# Shaping a minibinder for ribosomal protein uL23

The target is uL23, a protein of the large ribosomal subunit, from the Parcubacteria group. The binding site spreads across its strands and neighbouring loops and helices, mixing nonpolar side chains with many lysines and arginines.

Target sequence: MKTGGLDLGQVLLRPHVTEKATDLSEKNVYAFEVNMRANKVHVRQAIEKLYKVSPVKIAMMTTKAKTMKNPRTNRTQSKRQAGKKALVYLKAGDKIEVI

Starting minibinder, 94 residues: SIEDYIEEFVKIAAVALKSEYLDIKKQYEKNKGNPDSENYMDDEEFKDKVKFMFYEASYEIIGKFKGISKKTRRALRRAARKLIKKLLKKYLGQ

Modelled complex:
Amino acid sequence: MKTGGLDLGQVLLRPHVTEKATDLSEKNVYAFEVNMRANKVHVRQAIEKLYKVSPVKIAMMTTKAKTMKNPRTNRTQSKRQAGKKALVYLKAGDKIEVI
Amino acid sequence: SIEDYIEEFVKIAAVALKSEYLDIKKQYEKNKGNPDSENYMDDEEFKDKVKFMFYEASYEIIGKFKGISKKTRRALRRAARKLIKKLLKKYLGQ
Repeated sequence: MKTGGLDLGQVLLRPHVTEKATDLSEKNVYAFEVNMRANKVHVRQAIEKLYKVSPVKIAMMTTKAKTMKNPRTNRTQSKRQAGKKALVYLKAGDKIEVI
Repeated sequence: SIEDYIEEFVKIAAVALKSEYLDIKKQYEKNKGNPDSENYMDDEEFKDKVKFMFYEASYEIIGKFKGISKKTRRALRRAARKLIKKLLKKYLGQ
């Protein structure tokens, strides 16, 4: 199935394994790295098809490319690429098992 | 030493996490009057996005430390959790 020219298999790039100590996992919120062309509808459809759950809501987040510098030397320490992520909120009783 | 790695990490991460907070806050404020916007976020989503990005950015930075022992990497992760907790209280009142 395609939505807006984007195949559902192309929507979810990978689950983002958040540190288990984050409060998000206790709230039944799951993070995914998603295709830059994906929107809330694409993500909902992909989650429903792949994991057989119906999300309560989905929050989209676009991250900017950033350069990080070592404060001691002012030299480039790392560079983050631009990306898109989705926070998927599930109701109590639903869960996503990432294997 | 482990202490030197922690000091370097905290200096880098404090700057990066503030930047992440400010980026998300700007979008939150910009879209506050337009609930129909794709970019709109409510208060819960705002706080969740800030928390998520604090962990994401911190662990990305830790991942750039090359040639460190498993013990040192665990110490950096502990330092990250402490820093994140402190900054969440500072920026979000949590």

The binder meets the site with two helices and the loop between them. All structures and outcomes here are computed predictions, and none has been tested experimentally. Each round modifies the best design so far, called the parent, and is compared with it.

## Round 1: E38Y

The predicted effect of E38Y on binding is neutral. In the binder's loop, E38 only grazes target N39, K40 and M60. Tyrosine rests against N39 and K40, while elsewhere binder E56 loses its packing with target K85. The starting design remains the parent.

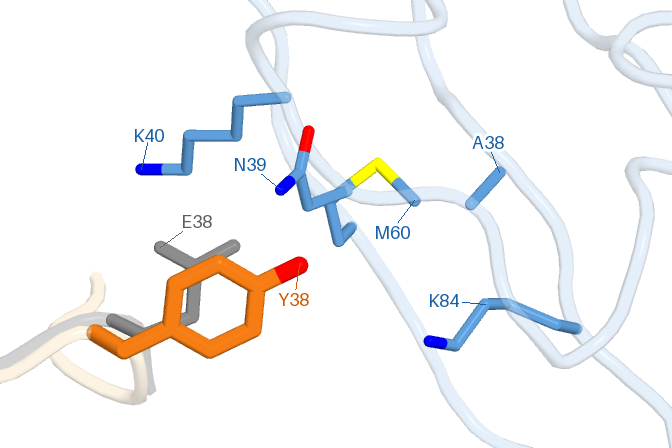
E38Y beside target N39, K40 and M60, with the old side chain gray, the new one orange and target residues blue. Only one of the repeated predictions is pictured each time, with dashes for its possible hydrogen bonds; the text counts only contacts that most of the models share.

## Round 2: E60D

The computed verdict on E60D is unchanged binding. On the binder's second helix, E60 lies against target R80 and forms a salt bridge with it. Aspartate, one carbon shorter, merely brushes target S78 and K79, suggesting that the bridge is dispensable. E60 stays.

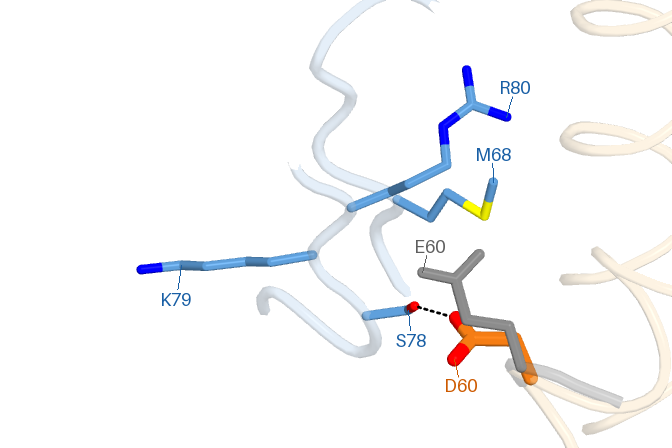
E60D near target S78, K79 and R80.

## Round 3: I12S and E56Y

I12S with E56Y is modelled as a probable improvement. On the first helix, serine gives up the contacts that I12 makes with target P71 and Q77. On the second, E56 hydrogen-bonds to target H16 and touches K85, whereas tyrosine packs against both, its ring offering a broad surface to the histidine and the lysine. This round alone cannot separate the substitutions, and both enter the new parent.

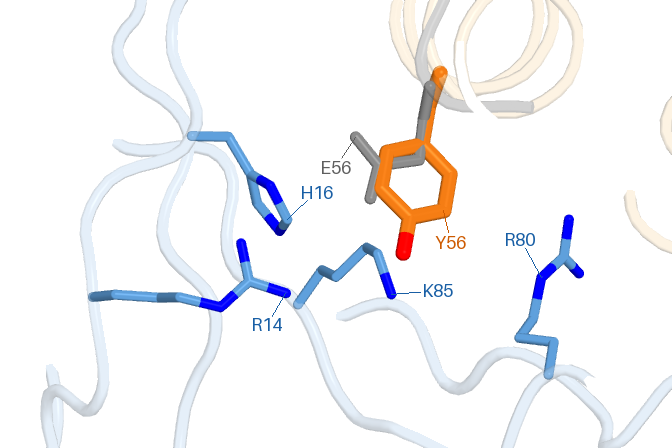
E56Y near target H16 and K85.

## Round 4: S12I

S12I makes predicted binding no different. The restored isoleucine reaches target P71, where serine has no lasting contact. Because this variant differs from the start only by E56Y, the previous gain appears to come from position 56. The parent keeps S12.

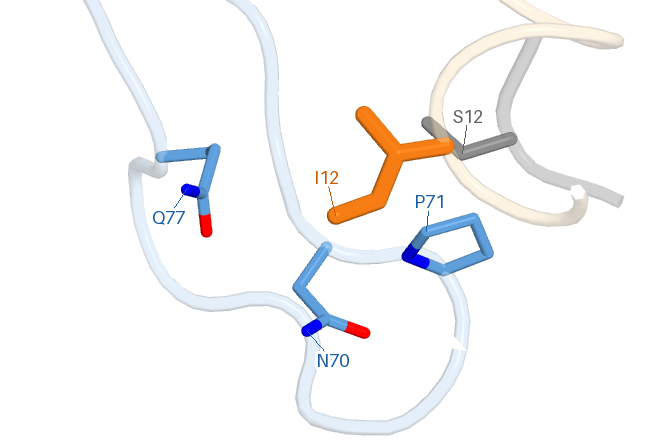
S12I beside target N70, P71 and Q77.

## Round 5: E38L

The predicted effect of E38L is strongly detrimental. Glutamate skims target N39 and K40, and leucine finds no stable partner. Elsewhere, binder Y55 leaves target A21, while binder K64 gains contacts with target Q77 and S78. These modest shifts do not explain so large a drop. The parent is unchanged.

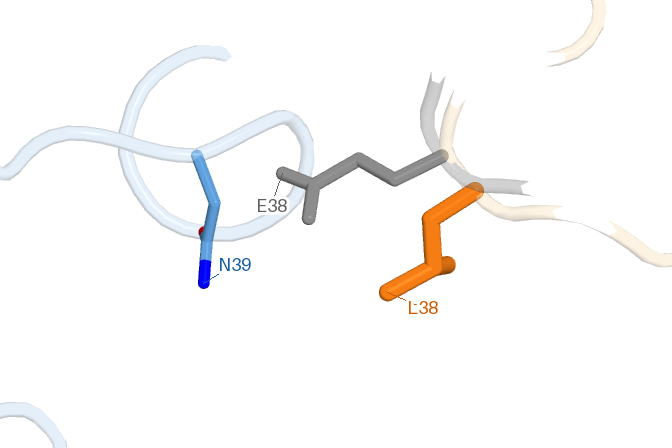
E38L near target N39.

## Round 6: D48F, Y55F and E60Q

The computed verdict on D48F, Y55F and E60Q is greatly reduced binding. The variant cannot be placed reliably on the target, so only the parent's contacts offer clues. Binder D48 forms a salt bridge with target K27 and a hydrogen bond with Y89, binder Y55 bonds to the backbone of target A21, and binder E60 pairs with target R80.

Stripping those charges and the hydroxyl from the second helix plausibly disrupts its polar contacts, but no single substitution can be blamed. None is kept.

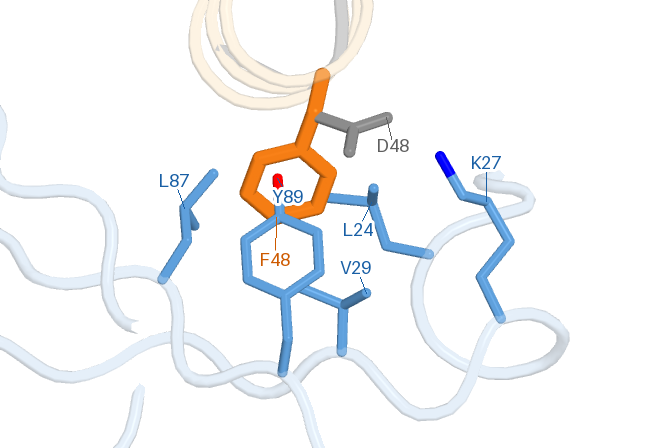
D48F laid onto the parent's pose, near target L24, K27 and Y89.

## Round 7: K49M

For K49M, the prediction is a probable improvement. On the second helix, lysine touches target M61 and hydrogen-bonds to the backbone of M60. Methionine instead nestles among target A59, M60, M61 and L87, a nonpolar patch that likely suits a flexible, uncharged side chain.

The neighbours adjust too. Binder I24 replaces F52 and M53 against target M61, binder Q27 and E38 bond to the target backbone at M60 and K40 respectively, and binder E45 loses its salt bridge to target K57. K49M is carried forward.

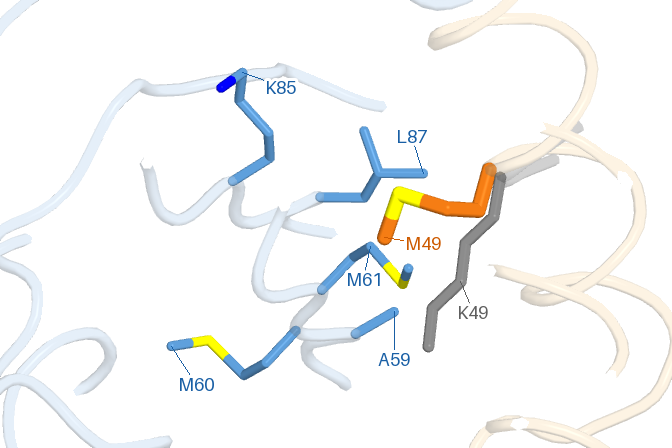
K49M among target A59, M60, M61 and L87.

## Round 8: E45M

E45M makes no appreciable difference to modelled binding. One helical turn from position 49, E45 lies against target K57, A59 and Y89. Methionine keeps these contacts and adds I58, but binder M49 slips off target M60, which may offset the addition. The parent retains E45.

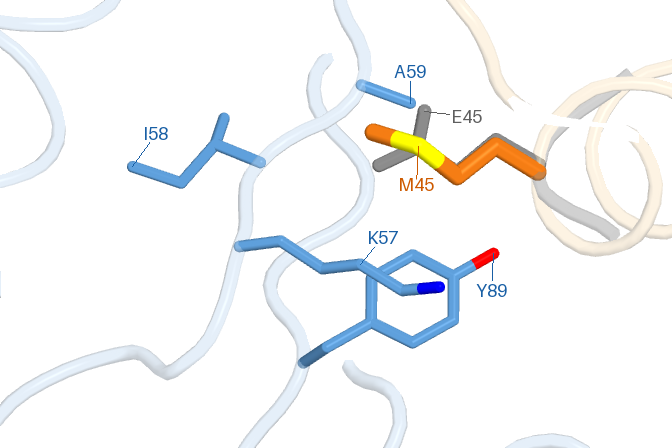
E45M beside target K57, I58, A59 and Y89.

## Round 9: K11D

The expected effect of K11D on binding is neutral. On the parent's first helix, K11 has no persistent target contact. Aspartate touches target P71 and forms a salt bridge with R72, which binder E7 now engages too. However, binder E8 leaves P71, and binder D23 loses its bridge to target K64. Matching charges locally need not improve the whole interface, and K11 stays.

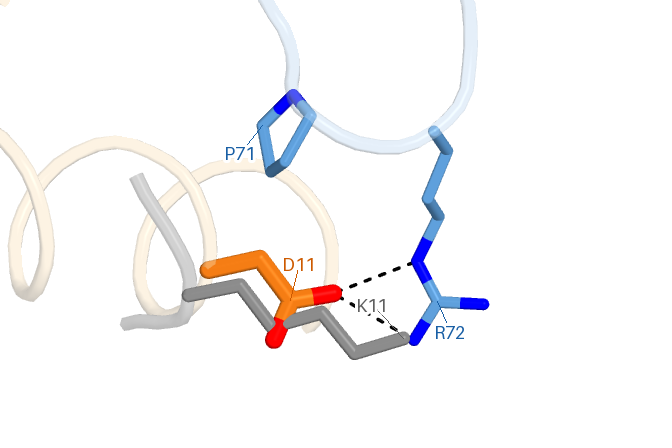
K11D near target P71 and R72.

## Round 10: D42Y, E45F and I61M

The predicted verdict on D42Y, E45F and I61M is much weaker binding. In the parent, loop residue D42 pairs with target K57, binder E45 rests on target K57, A59 and Y89, and binder I61 meets target M68. Replacing two acids with bulky rings near K57 could cost both attraction and fit. With no dependable pose for the variant, the cause remains uncertain, and all three are discarded.

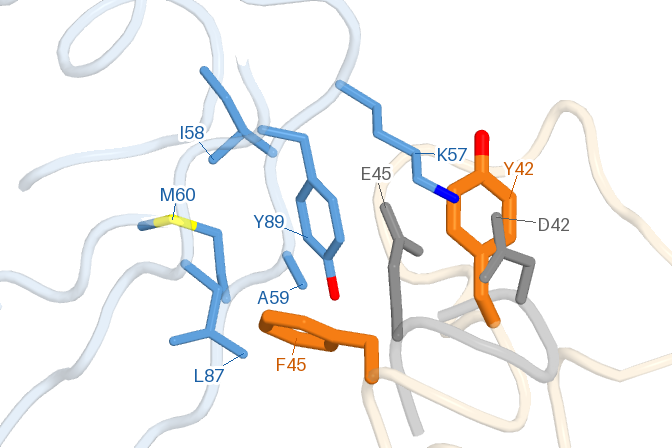
E45F and D42Y laid onto the parent's pose, near target K57, A59 and Y89.

## Round 11: M49R

M49R is modelled as a probable impairment, and a large one. Of methionine's target partners A59, M60, M61 and L87, arginine keeps only M61. The supporting contacts from binder I24, Q27 and E38 also vanish, although binder F52 returns to M61. Both lysine and arginine fare worse than methionine here, suggesting that the patch favors nonpolar packing over positive charge. M49 stays.

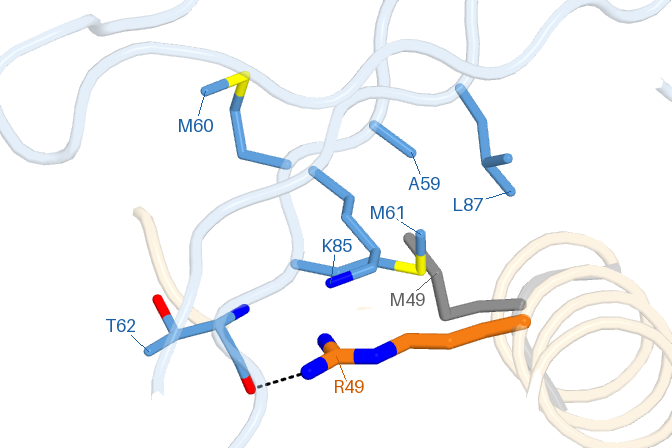
M49R among target A59, M60, M61 and L87.

## Round 12: E45Q and Y56N

E45Q with Y56N makes predicted binding no different. Glutamine preserves the packing at position 45 and adds a hydrogen bond to the backbone of target I58. Asparagine hardly reaches target H16 or K85, giving up tyrosine's packing on K85, and binder E20 loses its bridge to target K66.

Gains and losses may cancel, or the earlier benefit at position 56 may owe more to removing glutamate than to adding a ring. Neither substitution is adopted.

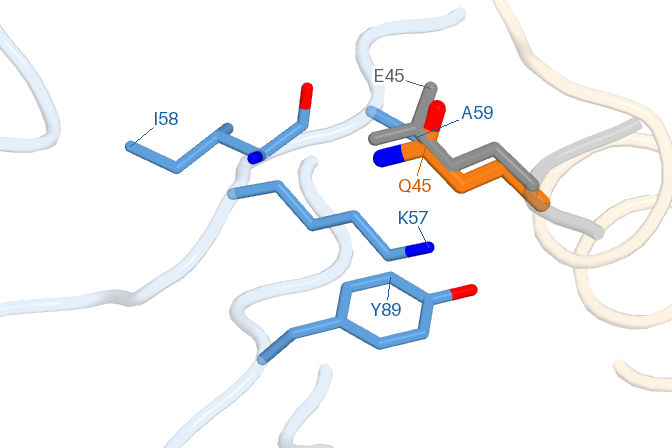
E45Q beside target K57, I58, A59 and Y89.

## Round 13: A57V

The computed effect of A57V is neutral. Alanine on the second helix makes no sustained target contact, while the larger valine reaches target R80. Touching a flexible, charged side chain apparently adds little, and the parent keeps A57.

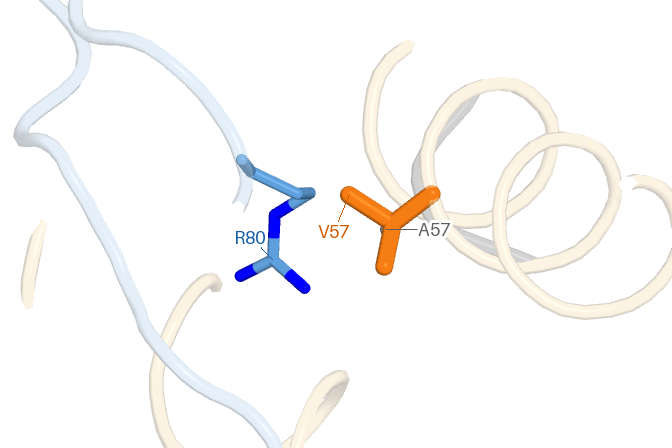
A57V near target R80.

## Round 14: E8Q and E38D

The modelled verdict on E8Q with E38D is unchanged binding. Binder E8 lies against target P71 and R72 and bonds to the R72 backbone, whereas glutamine only grazes P71. At position 38, the shorter aspartate loses packing on target K40 but keeps the bond to its backbone and the contact with N39. The parent stands.

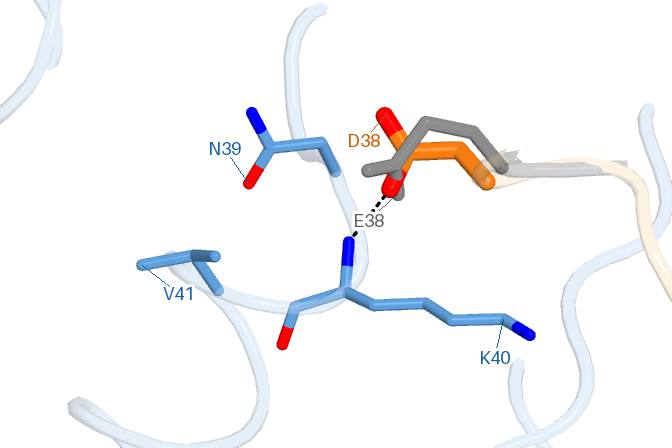
E38D beside target N39, K40 and V41.

## Round 15: K11D, S12I and E38D

For K11D, S12I and E38D together, the prediction is a probable improvement. Two previously idle positions now engage the target: D11 touches target P71 and pairs with R72, while I12 settles against target K69, N70 and Q77. Binder D38 preserves the bond to the backbone of target K40. Binder E7, V15 and S19 gain contacts with target R72, P71 and K66 respectively, though binder E8 leaves P71.

Each substitution has appeared in a neutral round, so the benefit seems to depend on context, perhaps through better seating of the first helix. All three enter the new parent.

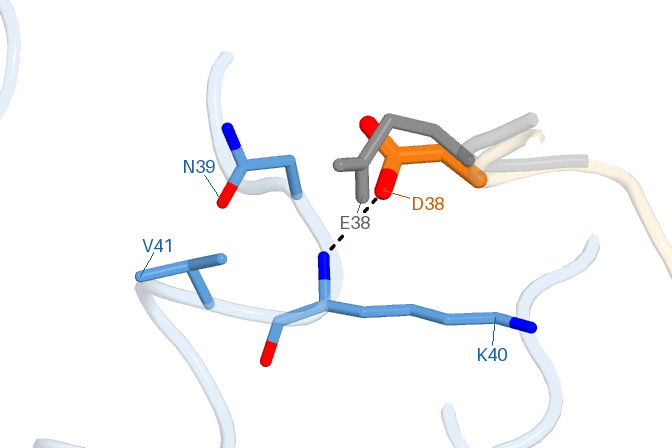
E38D with target N39, K40 and V41.

## Round 16: E20G

E20G makes predicted binding weaker. On the first helix, E20 forms salt bridges with target K66 and R80, and glycine has no side chain to replace them. Binder S19 also loses its backbone bond to K66, and binder D23 parts from target K64. A new bridge from binder K51 to target D23 apparently fails to compensate, and glycine may also loosen the helix. E20 is retained.

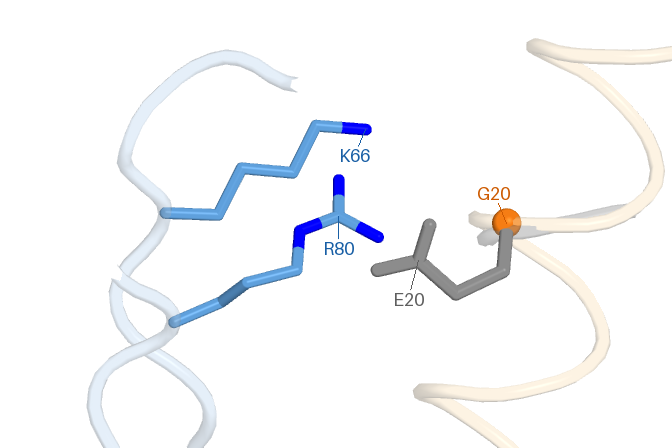
E20G near target K66 and R80.

## Round 17: I12Q and Y40M

The expected effect of I12Q with Y40M is detrimental. Glutamine keeps isoleucine's contact with target Q77 but loses K69 and N70. Binder position 40 bonds to target K40 through its own backbone, which methionine preserves. Among other shifts, binder D23 again parts from target K64. Lost packing at position 12 is a plausible cause, but Y40M cannot be excluded. Neither is kept.

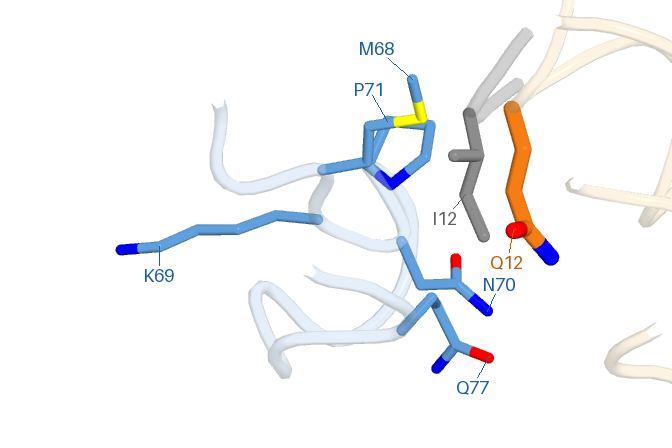
I12Q beside target K69, N70 and Q77.

## Round 18: K64S

The computed verdict on K64S is unchanged binding. On the binder's second helix, lysine leans on target S78, while serine hydrogen-bonds to target Q77. Binder I61 loses its own backbone bond to Q77, so the exchange looks roughly even. The parent is unchanged.

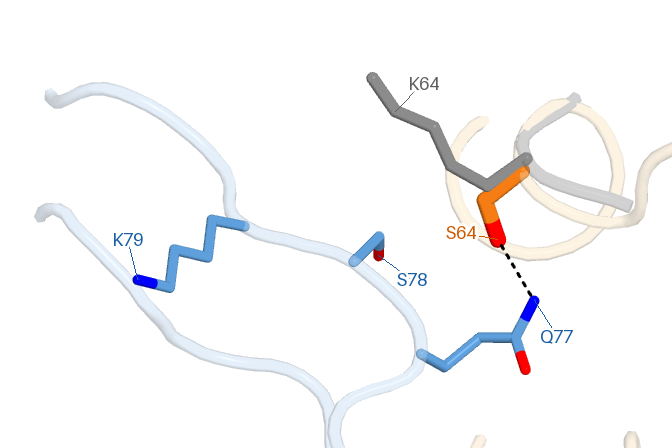
K64S near target Q77, S78 and K79.

## What uL23 wants from a binder

The best design is the one from round 15, carrying K11D, E38D, K49M and E56Y, with I12 restored. It is predicted to bind far better than the start, and its interface is modelled with confidence.

Final sequence: SIEDYIEEFVDIAAVALKSEYLDIKKQYEKNKGNPDSDNYMDDEEFKDMVKFMFYYASYEIIGKFKGISKKTRRALRRAARKLIKKLLKKYLGQ

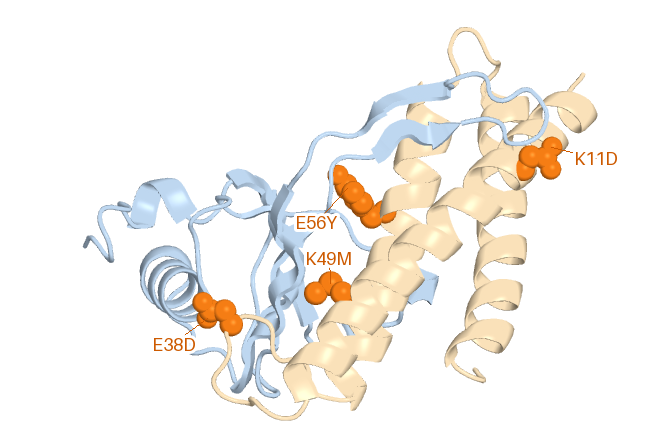
The final complex, with the target pale blue, the binder pale orange and side chains that differ from the start as orange spheres.

The predictions favor a nonpolar centre on the binder's second helix. The clearest preference is methionine at position 49, against target A59, M60, M61 and L87. Nearby, binder F52, never varied, packs broadly across the site. Tyrosine at 56, facing target H16 and K85, outperforms glutamate, although its ring may not be essential.

Around that centre, the predictions favor acids facing the target's basic residues: binder E20 toward K66 and R80 and, on less direct evidence, binder D42 toward K57 and D48 toward K27. Aspartate at 11, isoleucine at 12 and aspartate at 38 are favored as a set.

The models argue against positive charge at 49, leucine at 38, glycine at 20, I12Q paired with Y40M, and the combinations that put aromatic rings in place of the acids at 42, 45 or 48. The single substitutions tried at 45, 57, 60 and 64 change little, so an added contact is not by itself a reason to expect tighter binding.